# Ranking minibinder variants against a Providencia DUF4265 protein

The target is a DUF4265 domain-containing protein from Providencia.

Target sequence: MDNIYTFKASIVNCYTENDVVVIGVGDDPTSPQNYLILSRFDDGEVDDSIGIQTSLSEREYSNAIDKITLEKNTLKIEIKTDKIKDVSFSNILVYLNADHLNYSTLKEYIDTIFHDSSATVIIESF

Starting minibinder: NNKKISRKMIRMVVRKFAYLKFHPGLPVDPRKTAQRLLENRDDPKDDTDPEAVYEFFLSLYEKWKREQQ

Predicted structure:
């Protein structure tokens, strides 16, 4: 029933290009086998402006994220129940290396992408 | 010039480019990439200029290639 997509990140990129806010997370800096791309570009309703794309499909899915949790060593995403069939998993678990991570930038980008959205955003202190 | 590119198409181009940055070994044909993005647009009423999509994608690709040097 629950399908968890999991990998260890070796690269986290946060950037904004032409007002598109992007968080990219991958398991290799040059040839990732597993990756996650979160984005926001206000082109309508807030939730519809938030996209997720992973290594399992070239397709981006909008309005698919129910909850995002940033912890010391993990980034967790829970997919909305009605989008699980489209996205092909219910949860994402990314292991982070906190010693090499610009946590303040990642936090800032998560807050920006999910601002005013219906998604639950949890950023734990450590 | 005033070539038109819609906000939804800007989002699609940037997101496709983010995908390509994660696969730097893939061969990239900017013209074919732009054509595919237009063919896959979600809104059939989107009147984005096809050339604007190509030029925008190419500008991102060339910027990225310069930054890698």
């Amino acid at each position: 029933m629950d399908n968890i997509y999991t990998f260890k990140a070796s690269i986290v990129n946060c950037y904004t290009e032409n007002d598109v806010v992007v968080i990219g997370v991958g398991d290799d800096p040059t040839s990732p086998q597993n990756y996650l791309i979160l984005s926001r570009f206000d082109d309508g309703e807030v939730d519809d402006s938030i996209g997720i794309q992973t290594s399992l499909s070239e397709r981006e899915y909008s309005n698919a994220i129910d909850k995002i949790t940033l912890e010391k060593n993990t980034l967790k995403i829970e997919i909305k129940t009605d989008k699980i069939k489209d996205v092909s998993f219910s949860n994402i678990l990314v292991y982070l290396n906190a010693d090499h991570l610009n946590y303040s930038t990642l936090k800032e980008y998560i807050d920006t992408i999910f601002h005013d959205s219906s998604a639950t955003v949890i950023i734990e202190s450590f | 010039n005033n070539k038109k590119i819609s906000r939804k198409m800007i989002r699609m181009v940037v997101r496709k480019f983010a995908y390509l940055k994660f696969h730097p070994g893939l061969p990239v044909d900017p013209r074919k990439t732009a054509q595919r993005l237009l063919e896959n647009r979600d809104d059939p009423k989107d009147d984005t200029d096809p050339e604007a999509v190509y030029e925008f994608f190419l500008s991102l690709y060339e910027k990225w290639k310069r930054e890698q040097q």

All structures and binding outcomes here are computed, and none has been checked by experiment.

## 1. L60H

Does L60H strengthen, weaken or preserve predicted binding?

Result: Preserves it. On binder helix 3, leucine rests against target E17, whereas histidine hydrogen-bonds to target N18. Binder K63 loses its salt bridge to E17, at no evident net cost. The starting design remains the parent, the best design so far.

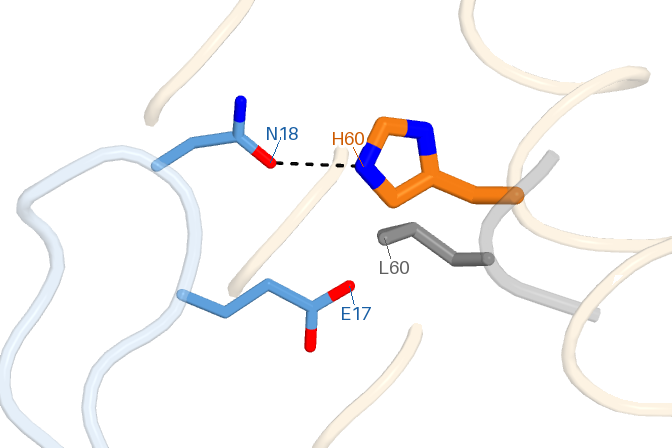
L60H beside target E17 and N18, with the old side chain gray, the new one orange and target residues blue. Dashes in these pictures mark polar contacts in a single prediction; the text counts only contacts that most of the models share.

## 2. L60N

Does the L60N variant gain or lose affinity?

Result: Neither; predicted affinity is conserved. Asparagine only grazes target E17 and N18, and binder K63 again loses its salt bridge. Leucine's packing appears dispensable, but the parent keeps it.

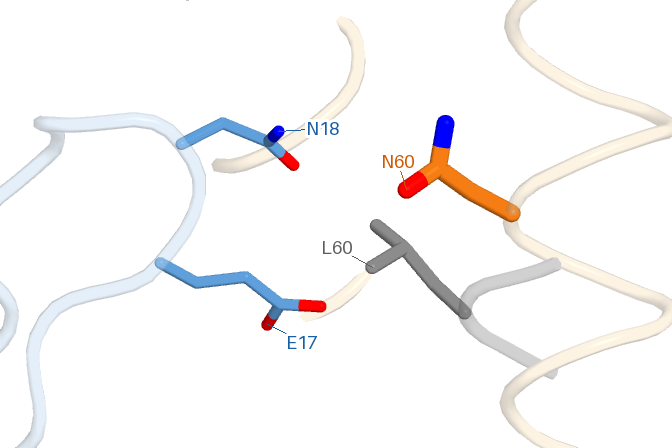
L60N with target E17 and N18.

## 3. R15V

Is binding enhanced by R15V?

Result: Yes, predicted binding is enhanced. On binder helix 1, arginine hydrogen-bonds to target S39 and forms a salt bridge with target E60. Valine instead packs against target I37, while binder R11 gains contact with E60. A compact hydrophobic group may suit this strand surface better than a long, charged one. This variant becomes the parent.

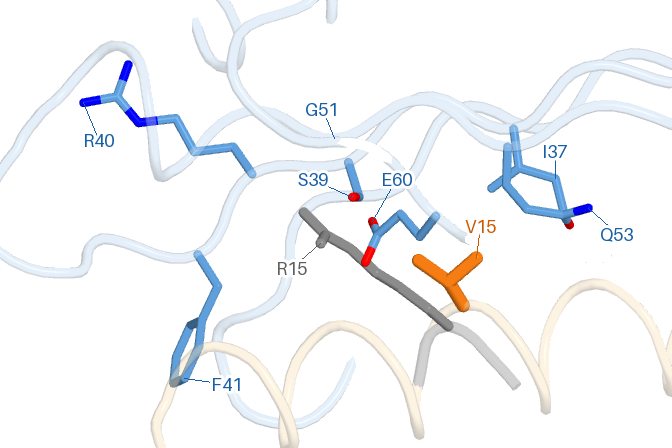
R15V among target I37, S39 and E60.

## 4. K21Q

True or false: K21Q would boost affinity.

Result: False; predicted affinity stays level. The helix 1 lysine skims target Y15 and P29. Glutamine sits more closely against Y15, but the extra contact brings no clear benefit.

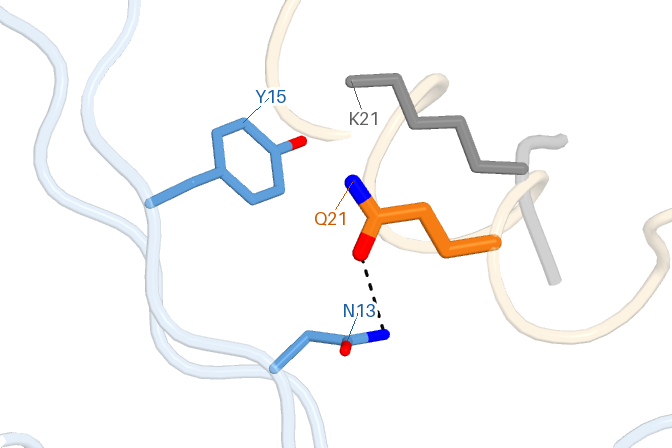
K21Q near target N13 and Y15.

## 5. R11N

Is R11N positive, negative or null for affinity?

Result: Negative, by prediction. From helix 1, arginine lies across target S39, F41 and S49, pairs with E60, and hydrogen-bonds to S62 and the backbone of D48 and S49. Asparagine touches target V20 and F41 and hydrogen-bonds to S39 and E60, but loses the salt bridge and backbone bonds. It is probably too short to fill the site.

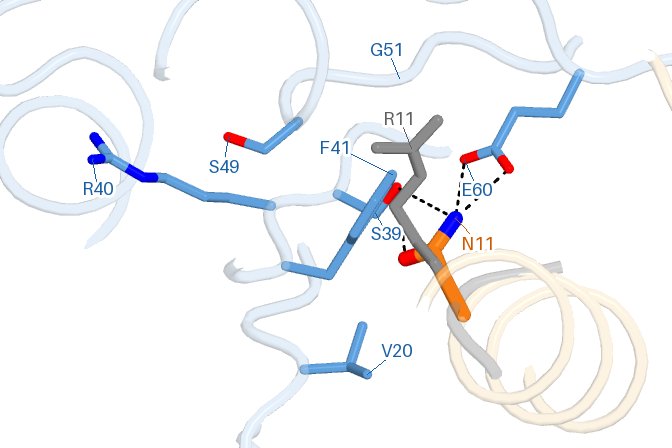
R11N among target V20, S39, F41, S49 and E60.

## 6. R11M

Is R11M expected to strengthen, weaken or preserve binding?

Result: Preserve it, by this estimate. Methionine gives up arginine's polar bonds but packs along target V20, S39, R40 and F41, and binder R7 gains a salt bridge to target D43. Taken with R11N, this suggests that length and packing can make up for lost charge. The parent keeps R11.

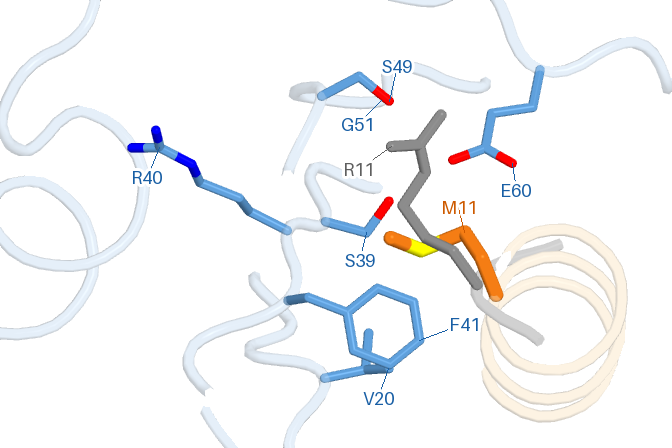
R11M against target V20, S39, R40 and F41.

## 7. L60R

Does L60R gain or lose affinity relative to the parent?

Result: Neither; computed affinity holds. Arginine forms a salt bridge with target E17 and a hydrogen bond with target N18. Meanwhile, binder K63 and V14 lose their E17 contacts, so the changes may cancel.

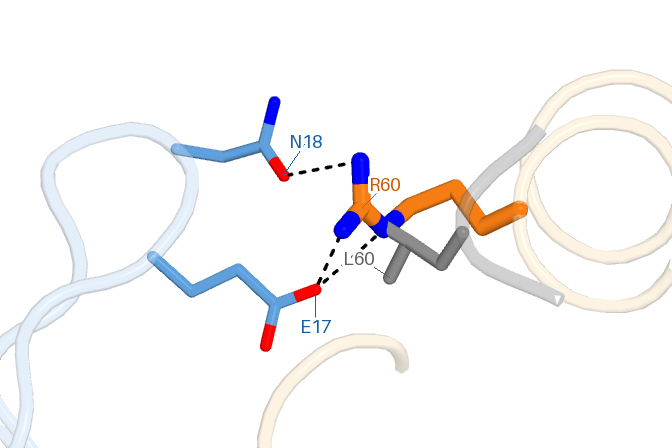
L60R beside target E17 and N18.

## 8. R36N

Does R36N enhance binding?

Result: No, predicted binding is essentially unaltered. The mutation removes a salt bridge from binder helix 2 to target E58, and asparagine finds no lasting partner. Water competes for charged groups, which may explain why this pair is worth so little.

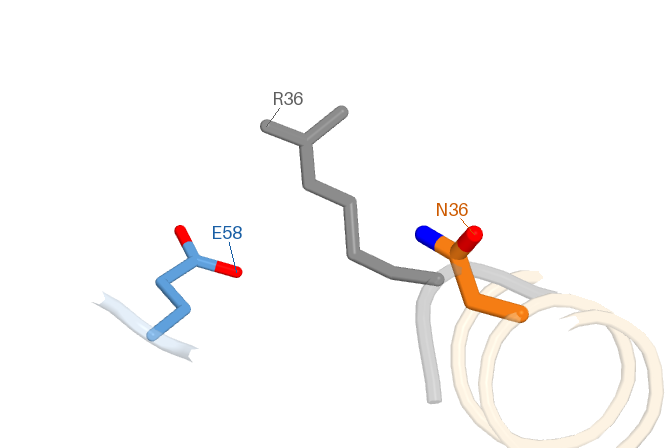
R36N with target E58.

## 9. N40D

True or false: N40D would raise affinity.

Result: False; modelled affinity stays level. The helix 2 asparagine brushes target E58 and R59, while aspartate makes no consistent contact. Binder K16 and Y19 engage E58, but binder R7 and R11 lose hydrogen bonds. The parent is unchanged.

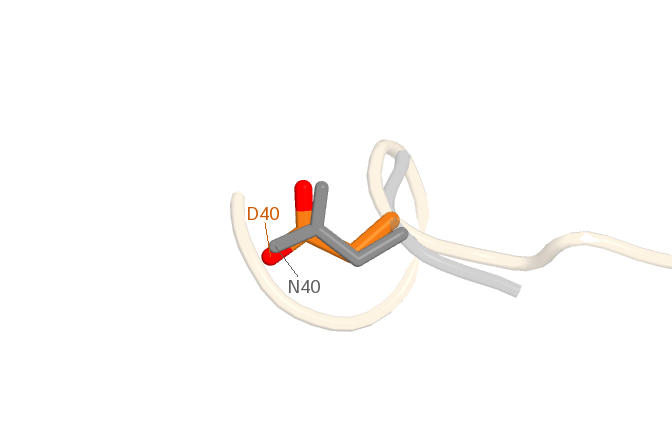
N40D with the old binder overlaid on the new pose and no target residue close enough to draw.

## 10. K8N, D42N and F56S

Are K8N, D42N and F56S together positive, negative or null for affinity?

Result: Negative, the prediction says. Binder position 8, on helix 1, loses its packing against target D43, and position 56, on helix 3, lets go of target N18. Binder loop position 42 hardly reaches the target before or after. Lost packing is a plausible cause, but no single mutation can be blamed from this variant.

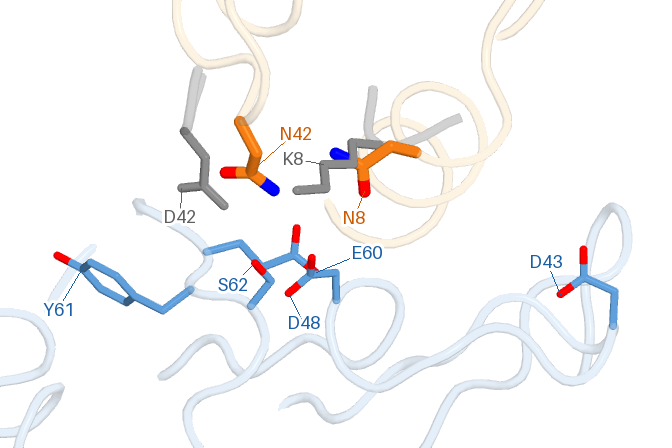
D42N and K8N near target D43, D48, E60 and S62.

## 11. K8A

Does K8A strengthen, weaken or preserve binding?

Result: Weakens it, by this computed estimate. Alanine loses lysine's contact with target D43, and binder R11 loses its hydrogen bond to target S62. A long, positive side chain probably suits this acidic target loop, which would also fit the previous variant's decline.

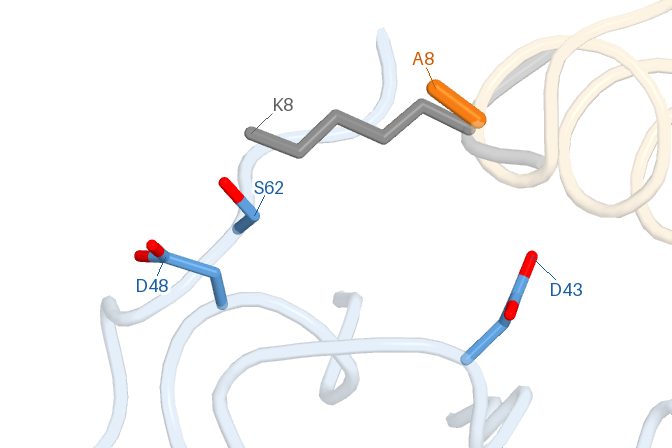
K8A near target D43, D48 and S62.

## 12. M12R

Does the M12R variant gain or lose affinity?

Result: Neither; predicted affinity is conserved. Both side chains at this helix 1 position only graze target E60. An opposite charge nearby does not guarantee a salt bridge, and the parent keeps M12.

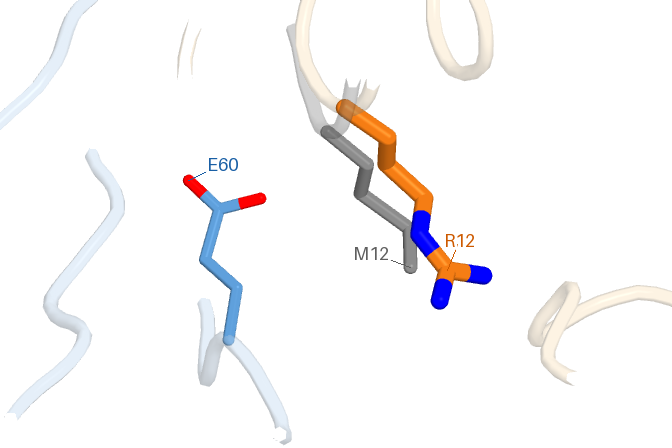
M12R near target E60.

## 13. F22M

Is binding enhanced by F22M?

Result: Yes, predicted binding is greatly enhanced. At the end of binder helix 1, both side chains pack against target G24, V25, P32, Y35 and I37, so the contacts alone do not explain the jump. Flexible methionine may settle over the glycine more comfortably than a rigid ring does. F22M joins R15V in the parent.

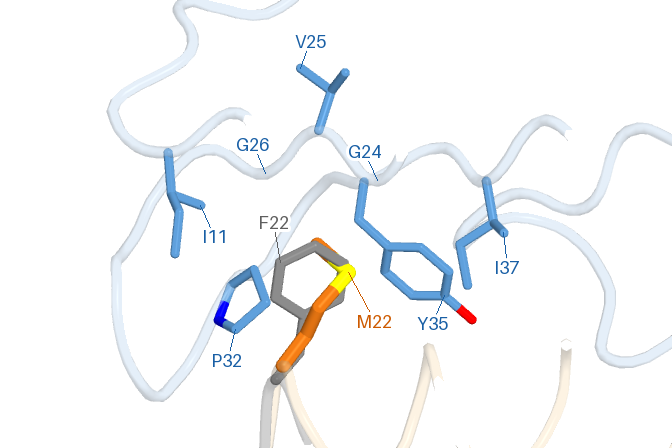
F22M against target G24, V25, P32, Y35 and I37.

## 14. N40L

True or false: N40L would boost affinity.

Result: False; predicted affinity stays level. In this parent, asparagine hydrogen-bonds to target E58. Leucine trades that for packing against target E58 and R59 and a backbone hydrogen bond with R59, while binder R7 and R11 lose contacts with target D43.

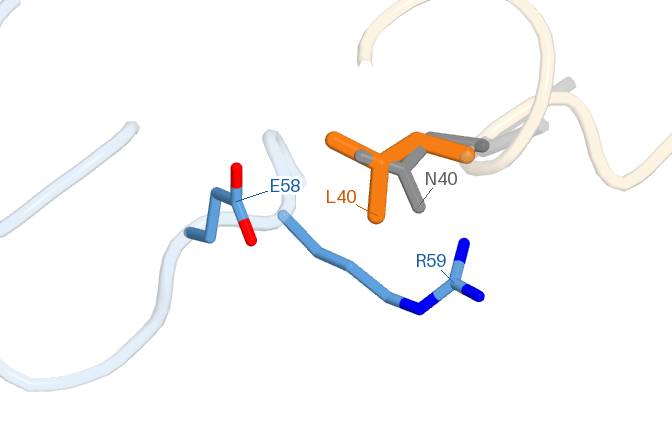
N40L beside target E58 and R59.

## 15. K8N, R11K and K63R

How do K8N, R11K and K63R together rate: positive, negative or null?

Result: Negative for predicted affinity. Binder position 8 loses its salt bridge to target D43 and its hydrogen bond to the target D48 backbone. Binder K11 still pairs with target E60 but lacks arginine's bonds to D43, D48, S49 and S62. Binder R63 keeps the salt bridge to target E17. A looser hold on the acidic loop would fit K8A, though the mutations are not separated here.

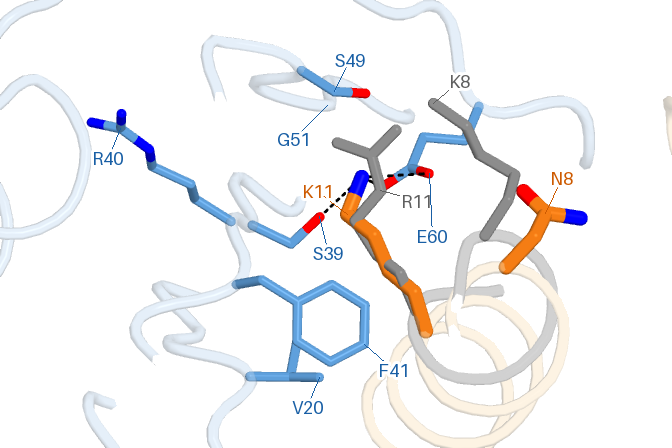
R11K and K8N with target V20, S39, F41, S49 and E60.

## 16. R11K, F17M and N40L

Do R11K, F17M and N40L together strengthen, weaken or preserve binding?

Result: Strengthen it, by prediction. Binder K11 packs against target V20, S39 and F41, pairs with E60 and hydrogen-bonds to the S49 backbone. On helix 1, binder M17 brushes target Y15, where phenylalanine had no stable contact. Binder L40 again lies against target E58 and R59, and binder R7 shifts to pair with target D43 and reach E45 and D47.

N40L alone is neutral in the predictions and the others are not isolated, so the credit belongs to the combination. All three enter the parent.

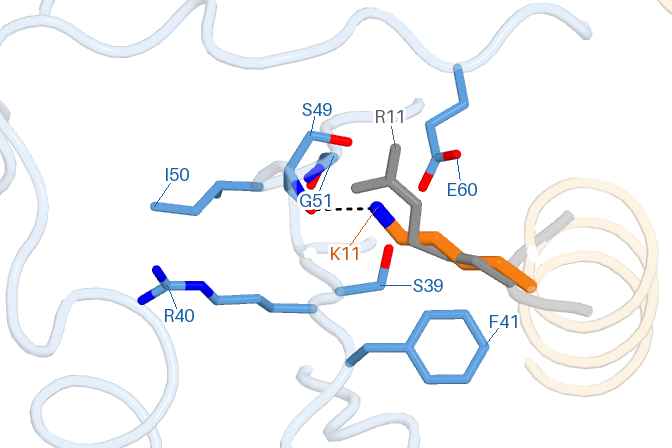
R11K among target S39, F41, S49 and E60.

## 17. K21M

Does K21M gain or lose affinity?

Result: Neither; modelled affinity is conserved. Methionine rests on target Y15, as lysine does in this parent. Binder V14 and M17 gain packing against Y15, but binder A18 and M22 lose target I37 and M22 also loses target Y35, perhaps an even trade.

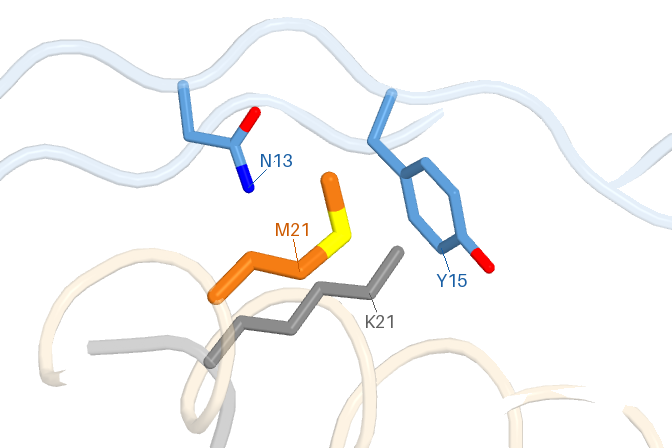
K21M near target N13 and Y15.

## 18. K63Q

Does K63Q enhance binding?

Result: No, predicted binding is essentially unaltered. Glutamine drops the salt bridge from helix 3 to target E17 with nothing to replace it, suggesting that this pair contributes little.

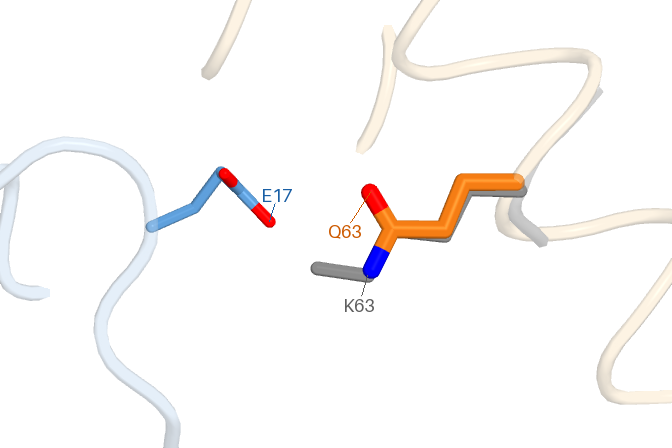
K63Q with target E17.

## 19. L60H

True or false: L60H would boost the current parent's affinity.

Result: False; predicted affinity stays level. This time histidine keeps the packing against target E17 while hydrogen-bonding to target N18. Binder K21 replaces K63 as the salt-bridge partner of E17, and the parent stands.

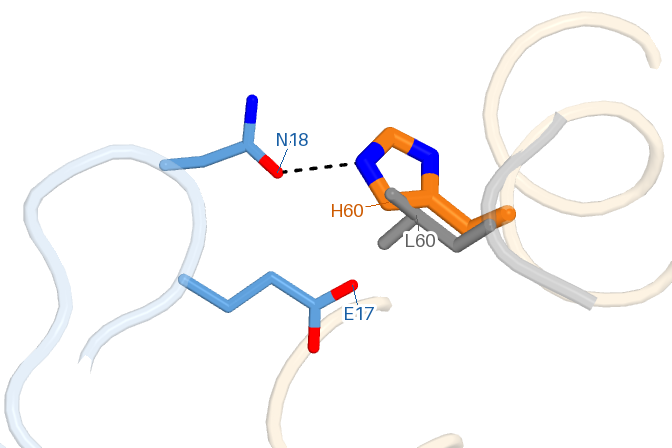
L60H beside target E17 and N18.

## The best design and what the target wants

The best design carries R11K, R15V, F17M, F22M and N40L. Its predicted binding is far better than the start's, and its interface is modelled with confidence.

Final sequence: NNKKISRKMIKMVVVKMAYLKMHPGLPVDPRKTAQRLLELRDDPKDDTDPEAVYEFFLSLYEKWKREQQ

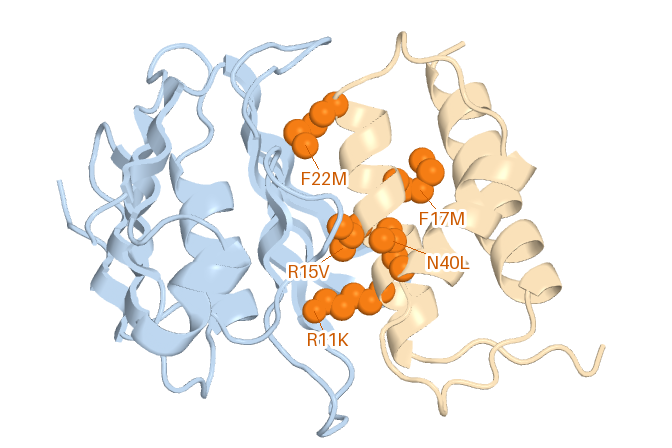
The final complex, with the target pale blue, the binder pale orange and side chains that differ from the start as orange spheres.

The predictions favor an interface carried by binder helix 1, lying across the target's strands. The clearest preferences are methionine over phenylalanine at position 22, against target G24, Y35 and I37, and compact valine over arginine at position 15, also against I37.

At binder position 11, they favor a long side chain over target S39 and F41. Arginine and methionine perform alike, lysine serves in the best combination, and short asparagine is one to avoid. Positive charge appears to suit the target's acidic loop around D43, which binder R7 engages. Binder K8 is also worth keeping: every variant replacing it ranks lower, although it is not among the final design's contacts.

Helices 2 and 3 look more tolerant. Single mutations at binder positions 36, 40, 60 and 63 leave predicted affinity level, so adjusting polar bonds to target E17, N18 or E58 is expected to achieve little on its own.